Mutating a nanobody against the phosphatase YidA, one template at a time

The target was YidA, a phosphatase from Exiguobacterium, and the chain used here may be just one domain of it. The binder was a nanobody, a single antibody domain that grips mainly with three loops, CDR1, CDR2 and CDR3. Every structure and every change in binding described here was computed by a model, and none of it was measured in a laboratory. Both chains are numbered sequentially from their first residue, not by an antibody numbering scheme.

Target: MSRYLIAVDLDGTLLRDDKTISDRNIRALQAAREAGHEVMIATGRPQRHSIMYYEQLGLTTPLINFNGALVHHPKDTSYAVTHRPIPLKTAHDIIEEVSETRAHNIVVEVTDHVYFHKDPQEFYSPYAERALSVTSGDLLKHLQEEPTSLLIHATKEHVDHVRSRLNKVHAEAVLNRQWRMPEHMIEVMSQNTSKALGLRAVSKHLNINRKNIIAFGDEENDLEMLDYVGTGVAMGNAISQLKAVANEVTASNMDDGIAIYLEEKLGIKA

Starting nanobody: DVQLVESGGGLVQPGGSLRLSCAASESIIRGSILAWYRQGPGEQRELVAVIGLLGSTKYADSVKGRFTISRDNAKNMVYLLMSNLRPEDTAVYYCNRLTGTPWGQGTQVTVSS

In silico complex, binder last:
Amino acid sequence: MSRYLIAVDLDGTLLRDDKTISDRNIRALQAAREAGHEVMIATGRPQRHSIMYYEQLGLTTPLINFNGALVHHPKDTSYAVTHRPIPLKTAHDIIEEVSETRAHNIVVEVTDHVYFHKDPQEFYSPYAERALSVTSGDLLKHLQEEPTSLLIHATKEHVDHVRSRLNKVHAEAVLNRQWRMPEHMIEVMSQNTSKALGLRAVSKHLNINRKNIIAFGDEENDLEMLDYVGTGVAMGNAISQLKAVANEVTASNMDDGIAIYLEEKLGIKA
Amino acid sequence: DVQLVESGGGLVQPGGSLRLSCAASESIIRGSILAWYRQGPGEQRELVAVIGLLGSTKYADSVKGRFTISRDNAKNMVYLLMSNLRPEDTAVYYCNRLTGTPWGQGTQVTVSS
Repeated sequence: MSRYLIAVDLDGTLLRDDKTISDRNIRALQAAREAGHEVMIATGRPQRHSIMYYEQLGLTTPLINFNGALVHHPKDTSYAVTHRPIPLKTAHDIIEEVSETRAHNIVVEVTDHVYFHKDPQEFYSPYAERALSVTSGDLLKHLQEEPTSLLIHATKEHVDHVRSRLNKVHAEAVLNRQWRMPEHMIEVMSQNTSKALGLRAVSKHLNINRKNIIAFGDEENDLEMLDYVGTGVAMGNAISQLKAVANEVTASNMDDGIAIYLEEKLGIKA
Repeated sequence: DVQLVESGGGLVQPGGSLRLSCAASESIIRGSILAWYRQGPGEQRELVAVIGLLGSTKYADSVKGRFTISRDNAKNMVYLLMSNLRPEDTAVYYCNRLTGTPWGQGTQVTVSS
């Protein structure tokens, strides 16, 4: 049996809704590693919100954070870090334009350093958890490093206008995705950022052909990854668009879909 | 501003062929998984064909073997070649990214004897 790279998303995929990994998934992923396969995480989350799962699984692979905008190795400082930030001028232009729409807030991340355009209300406290630093106030003044991501919490009235501006004026430098939850949250990343691009770099590093990559996901930010890999597996809870691109569909994140797939298709015994 | 312009629809007899075109901005085409959808009278919009970044294709069962989706990234174009058309293929056809908002005006395909 060929050596596989098994890439898993976190939210809605590896993680149950309570943000834990089931014992069955842990055992299945461990058994896959014992069989000689590699396991890795590809997530939209920053390192500070993903590293506990990396450690829980005992991983020794590179980690994809921020949907591919940051690819690094938590355990190997010799691994060449890839960081694809938004150009500072572009970030400032976007912040200035969005500020004129009276957005609820703008959250900026420079890896694990967090900035809020306005003093954050309790609603935003999860974004600051485990941050290396938190700065609040006028981002045109305080943001002096190229950010990994911008999160724009637009009003219902202006969300479509903001997205239109991003797609029309800034499209050469950034891409954007609107989250389903919280509503009207627009995630902005550097252009040509995807989990698929991050995974290509990691698979080259591990000397594993893309035909031997199995990837699991559930949401829009997983589309490129599941299209790219030899075996894209959509979770049972995945959006219909991801299921349309995937090679296979497994059970939901709440029903141990990763373990079920690995046990059935790779003969992994957990 | 997302711009998607579908064209190439028309009136055709059963068994005939049409080629639909979709012009889109480079930012939509590059890096996106692209699709054609259709919406018949009084029906919900349904996915017809999908084309991935590396050219992989998937089709709804109702059109498999008769329709071919393709993309030309250099020209920022997506195409749907429809052959052996049937009356039930009558619909407004739309292209989009697979995550699909906003929509273009679509192009009407009418298959009637």

The site was mostly helical, with Glu220, Leu223, Glu224, Asp227, Tyr228, Gln241, Ala244 and Val245 on helices and Arg210, Ala246 and Asn247 in loops. It mixed greasy patches with acidic side chains. In the starting model, the binder's Ile33 (CDR1) sat against the target's Leu223, Asp227 and Val245. From CDR2, Leu53 touched Glu224 and made a backbone hydrogen bond to Asp227, Leu54 met Arg210, Ser56 hydrogen-bonded to Asp227, and Lys58 lay on Val245. From CDR3, Leu98 rested on Gln241 and Thr99 on Glu220. Asp1, in the framework, touched Lys168. Each mutant below was built on the template, meaning the best design up to that point.

The first mutant carried L54R, in CDR2. This variant was predicted to bind the target more tightly than the starting design, and it became the template. Leu54 had touched only the target's Arg210. Arg54 kept that contact and added Tyr228, although it also brought two positive charges close together. The added contact with Tyr228 may have outweighed that repulsion.

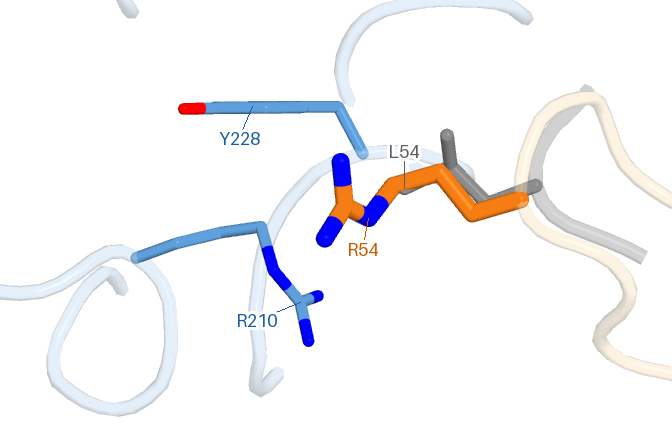
L54R in close-up, with the old side chain in gray, the new one in orange and the target's Arg210 and Tyr228 in blue. These views use one predicted model apiece and draw its polar contacts as dashes; the description keeps to bonds found in a majority of the models.

Next came G52H, also in CDR2. Carrying it, the binder was probably a much weaker one than the template, which stayed as it was. Gly52 has no side chain and had only grazed the target's Asp227. With histidine there, the model could not settle on a reliable placement, so no new contacts can be read. Histidine's bulk may simply not have fitted.

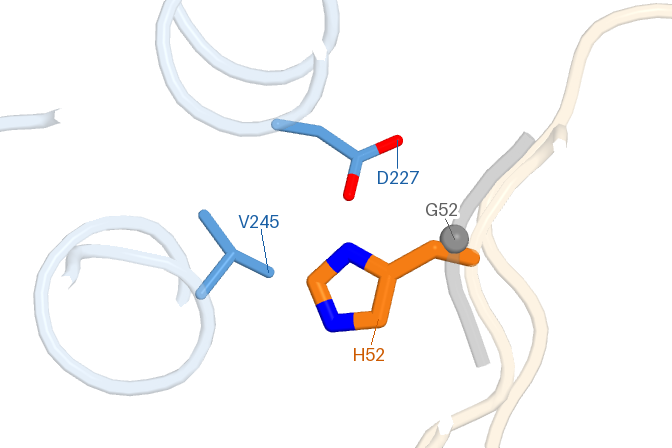
G52H in close-up, with the target's Asp227 and Val245.

T99Y changed CDR3. With it, the binder's predicted hold on the target loosened greatly, and the mutation was dropped. In the template, Thr99 touched the target's Glu220 and hydrogen-bonded to it. Tyr99 had no dependable position in the model. Tyrosine also carries a hydroxyl, so its much larger size is the likelier problem.

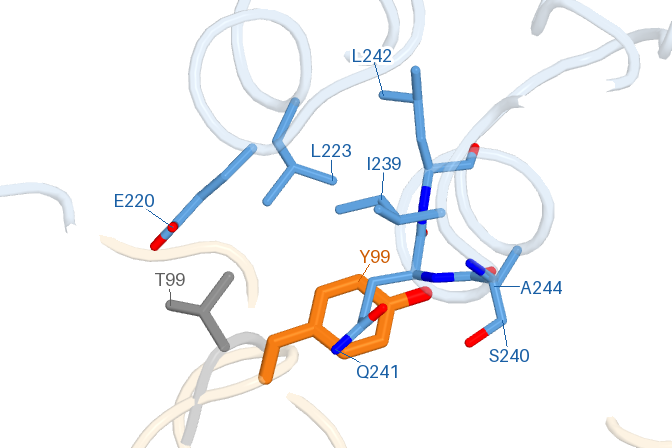
T99Y laid onto the earlier design's pose, near the target's Glu220, Leu223, Ile239, Ser240, Gln241, Leu242 and Ala244.

The I33L/K58V mutant altered CDR1 and CDR2 together. It was predicted to bind the target far less tightly than the template, which was kept. Ile33 had sat against Leu223, Asp227 and Val245, while the side chain of Lys58 had hydrogen-bonded to the backbone of Val245. Neither replacement was placed with confidence. Valine's side chain cannot make a hydrogen bond, which may have been part of the cost, but the two mutations were not separated.

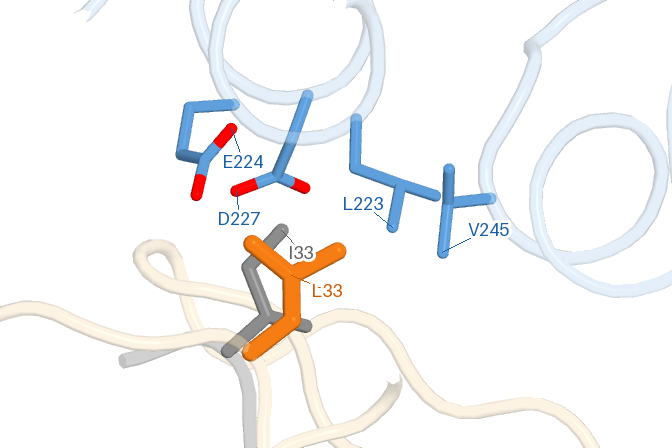
I33L in close-up, with the target's Leu223, Glu224, Asp227 and Val245.

L98Q put a polar side chain in CDR3. Carrying it, the binder was probably much weaker than the template, so the mutation was not kept. Leu98 had rested on the target's Gln241, and the model gave Gln98 no trustworthy position in its place. One inference is that this spot prefers a greasy side chain to a polar one, even beside a glutamine.

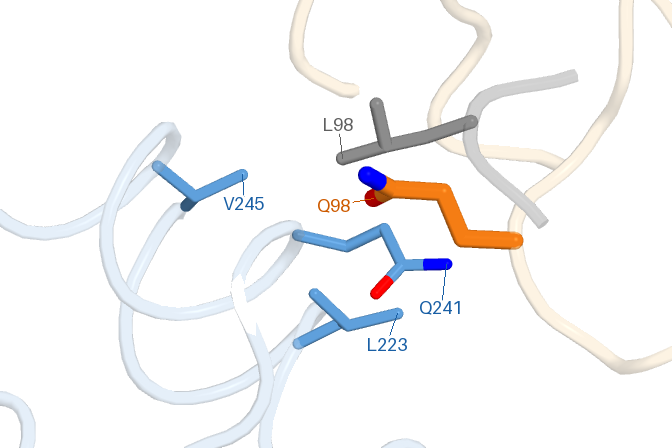
L98Q in close-up, with the target's Leu223, Gln241 and Val245.

S56Y replaced a small CDR2 residue with a large aromatic one. With it, the predicted hold on the target loosened greatly, and the template stood. Ser56 had hydrogen-bonded to the target's Asp227. Tyr56 could not be placed reliably, and its size is the plainest suspect.

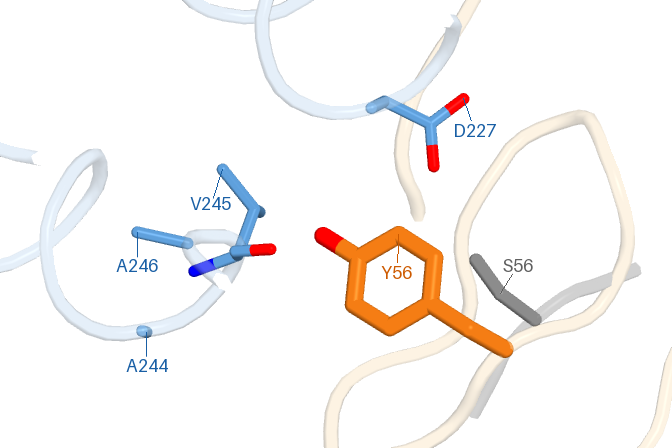
S56Y in close-up, with the target's Asp227, Ala244, Val245 and Ala246.

L98I returned to CDR3 with a subtler swap, one greasy side chain for another of the same size but a different shape. This mutant was predicted to bind the target more tightly than the template, and it became the new one, now carrying L54R and L98I. Leu98 had touched Gln241 alone, whereas Ile98 touched both Gln241 and Leu223. Elsewhere, Leu53 lost its contact with Glu224. The extra greasy contact with Leu223 probably helped.

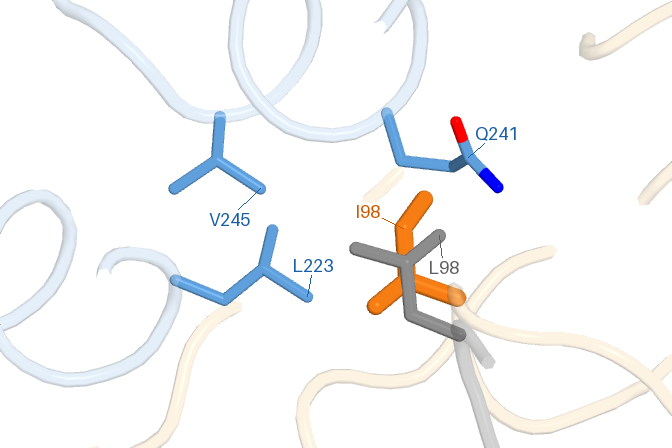
L98I in close-up, with the target's Leu223, Gln241 and Val245.

K58H tested the end of CDR2. Carrying it, the binder was probably far weaker than the template, and the mutation was dropped. Lys58 had touched the target's Val245 and Ala246 and hydrogen-bonded to the backbone of Val245. The model offered no firm position for His58. The shorter histidine may have failed to replace that hydrogen bond.

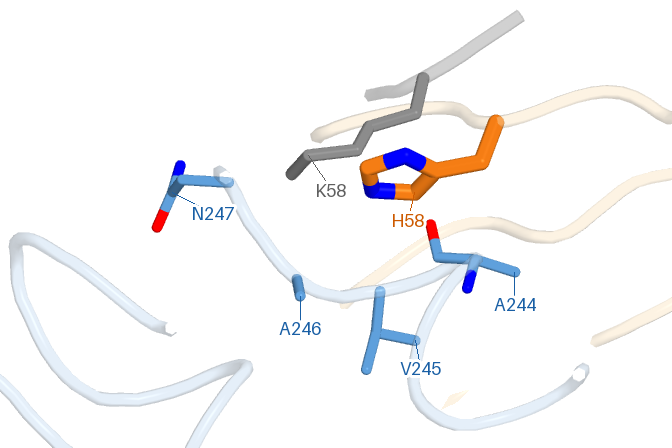
K58H in close-up, with the target's Ala244, Val245, Ala246 and Asn247.

K58Y put an aromatic residue at the same position. With it, the predicted hold on the target again loosened greatly, and the template was unchanged. This time the new side chain could be placed: Tyr58 lay against Ala244 and Val245. However, lysine's hydrogen bond to the backbone of Val245 was gone, as was its contact with Ala246, and Ile33 no longer touched Val245. The lost hydrogen bond is a reasonable explanation, and the new aromatic contact evidently did not make up for it.

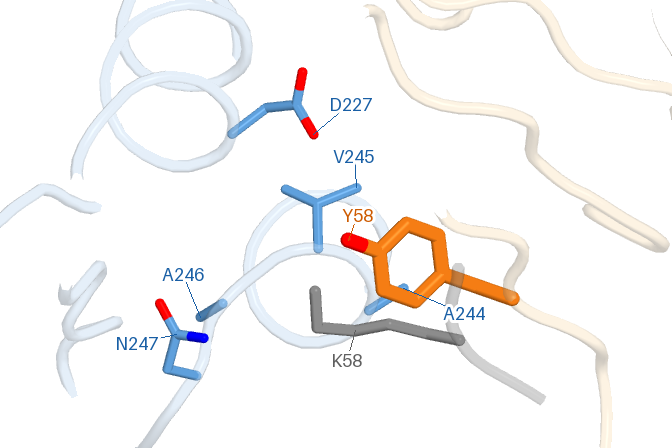
K58Y in close-up, with the target's Asp227, Ala244, Val245, Ala246 and Asn247.

I98R placed a positive charge in CDR3. The mutant was predicted to bind the target far less tightly than the template, which was retained. Ile98 had touched Leu223 and Gln241, but Arg98 found no dependable placement. A long, charged side chain is probably a poor substitute for a greasy one beside Leu223.

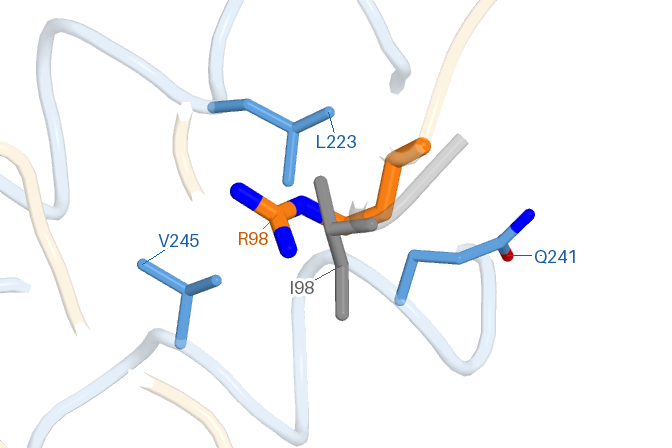
I98R laid onto the earlier design's pose, near the target's Leu223, Gln241 and Val245.

G31D/R54L paired a CDR1 mutation with the return of the original leucine in CDR2. Carrying both, the binder was probably no different from the template, and neither mutation was carried forward. Position 31 had no steady contact with the target before or after. Leu54 still touched Arg210 and Tyr228, now without the like charge, and Leu47 gained a contact with Ala244. Similar contacts at position 54 fit the similar result, though a small effect of G31D could be hidden in it.

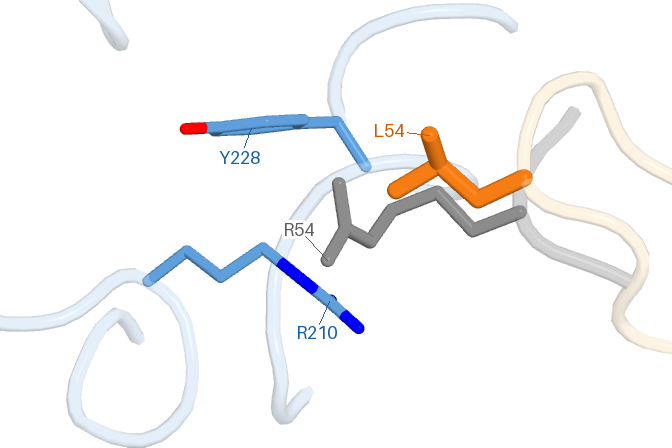
R54L in close-up, with the target's Arg210 and Tyr228.

G52N went back to the CDR2 glycine. With it, the predicted hold on the target loosened greatly, so glycine stayed. Yet Asn52 gained contact with Asp227 and a hydrogen bond to it, and Lys58 gained one to the backbone of Ala246. Against that, Leu53 lost its backbone hydrogen bond to Asp227. The contacts do not fully account for so large a drop, but a side chain may be unwelcome here.

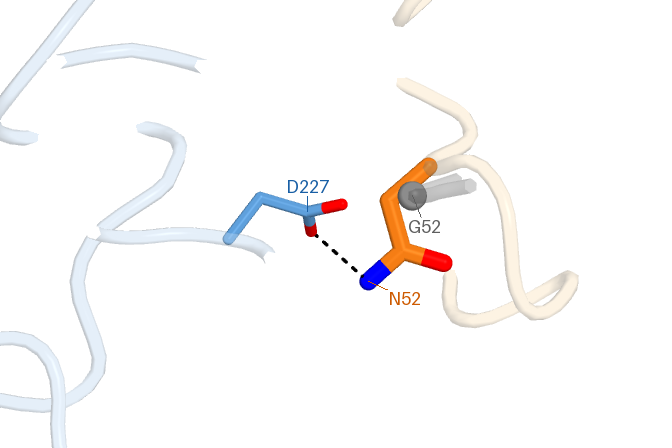
G52N in close-up, with the target's Asp227.

S56Y was then tried again, this time on the template that carried Ile98. The mutant was still predicted to bind the target far less tightly than its template, and it was set aside. Ser56 now made only slight contact with Asp227, so there was little to lose. Tyr56 once more had no reliable position, which again points to its size.

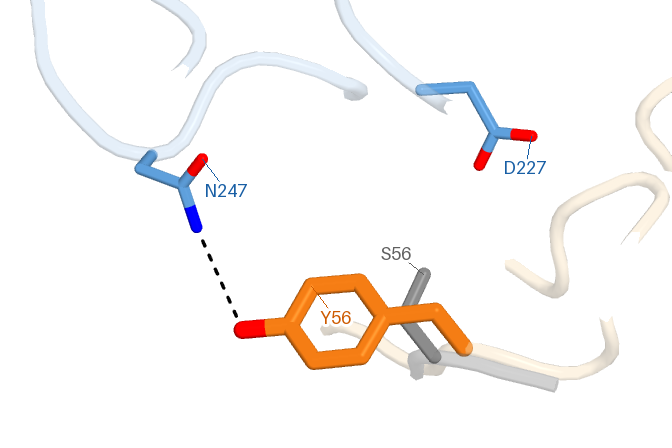
S56Y on the later template, with the target's Asp227 and Asn247.

S56L/I98K changed CDR2 and CDR3 at once. Carrying both, the binder was probably much weaker than the template, which did not change. Ser56 had brushed Asp227, and Ile98 had touched Leu223 and Gln241. Neither new side chain was placed with confidence. Lysine's charge may suit the surroundings of Leu223 poorly, but the pair cannot say how much each mutation cost.

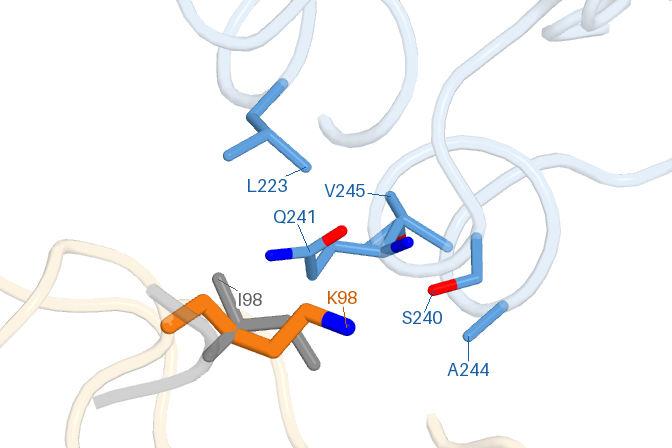
I98K laid onto the earlier design's pose, near the target's Leu223, Ser240, Gln241, Ala244 and Val245.

R54Q/K58I altered two CDR2 positions. With them, the predicted hold on the target loosened greatly, and both were dropped. Arg54 had touched Arg210 and Tyr228, and Lys58 had held the backbone of Val245 while touching Val245 and Ala246. The model was unsure where either replacement belonged. Isoleucine's side chain cannot hydrogen-bond, a likely cost, but the share due to R54Q remains unknown.

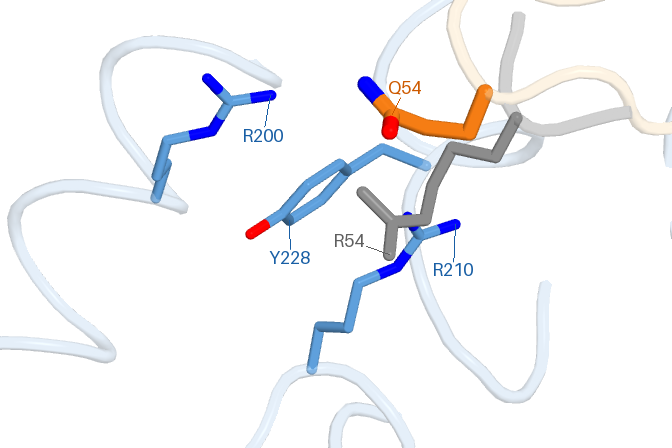
R54Q in close-up, with the target's Arg200, Arg210 and Tyr228.

G31K/T101E added a positive charge in CDR1 and a negative one in CDR3. This mutant was predicted to bind the target more tightly than the template, and it became the new one. Neither position had a steady contact with the target before or after, so the contacts do not explain the gain. Nor can it be assigned to one mutation over the other.

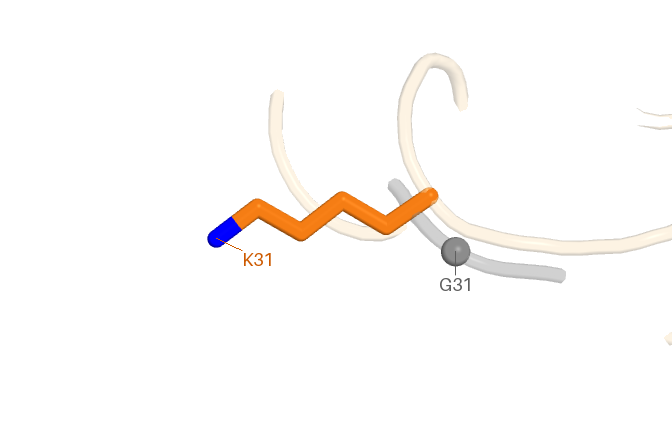
G31K in close-up, with no target residue near enough to be drawn.

G52A made the smallest possible addition to the CDR2 glycine, a single methyl group. Carrying it, the binder was probably far weaker than the template, so Gly52 was kept. Ala52 grazed Asp227 just as glycine had. The visible change was at Lys58, whose hydrogen bond moved from the backbone of Val245 to that of Ala246. That shift alone hardly explains so large a loss, though it fits the idea that position 52 has little room for a side chain.

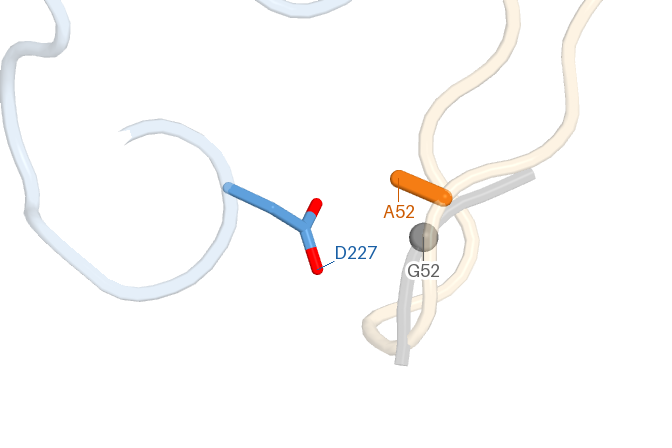
G52A in close-up, with the target's Asp227.

The best design overall was therefore the template carrying G31K, L54R, L98I and T101E. It was predicted to bind far better than the starting nanobody, with moderate confidence in the modelled interface.

Final nanobody: DVQLVESGGGLVQPGGSLRLSCAASESIIRKSILAWYRQGPGEQRELVAVIGLRGSTKYADSVKGRFTISRDNAKNMVYLLMSNLRPEDTAVYYCNRITGEPWGQGTQVTVSS

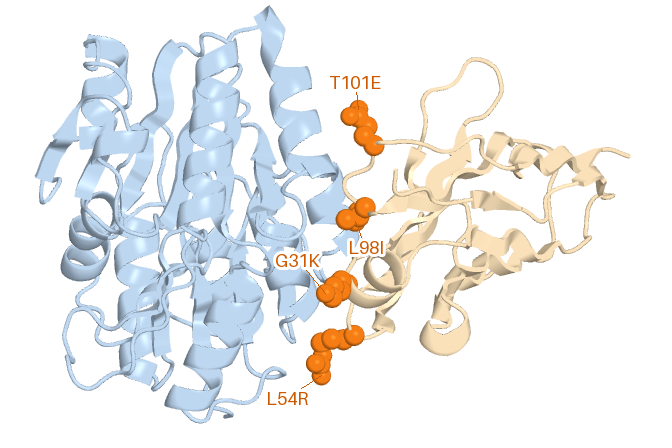
The whole final complex, with the target in pale blue, the binder in pale orange and the side chains that differ from the start as orange spheres.

What does this target seem to want from a binder? In CDR3, the predictions favored a greasy side chain at position 98, best as isoleucine against Leu223 and Gln241. Glutamine and arginine each failed there alone, and lysine failed alongside S56L. Next to it, Thr99 met Glu220, and the much larger tyrosine fared badly.

In CDR2, the predictions favored lysine at position 58, where its side chain reached the backbone of Val245. Histidine and tyrosine were each predicted to be much worse, as were valine and isoleucine in paired mutants. Position 54 was more forgiving: arginine beat leucine at first, but leucine later drew level when paired with G31D. What both shared was contact with Arg210 and Tyr228. Glutamine was tried only together with K58I, so it remains unjudged.

Two CDR2 positions seemed to need small residues. Every replacement of Gly52, even alanine, was predicted to be costly, and Asn52 showed that a new hydrogen bond to Asp227 was no guarantee of a better binder. Ser56 did not tolerate tyrosine on either template, and leucine failed there in a pair.

Ile33 lay against Leu223 and Asp227 in the final model, but its one replacement came with K58V, so keeping it is a cautious choice. Leu53, whose backbone hydrogen-bonded to Asp227, was never mutated. Finally, Lys31 and Glu101 helped as a pair without steady contacts, a hint that positions beyond the interface are worth testing too.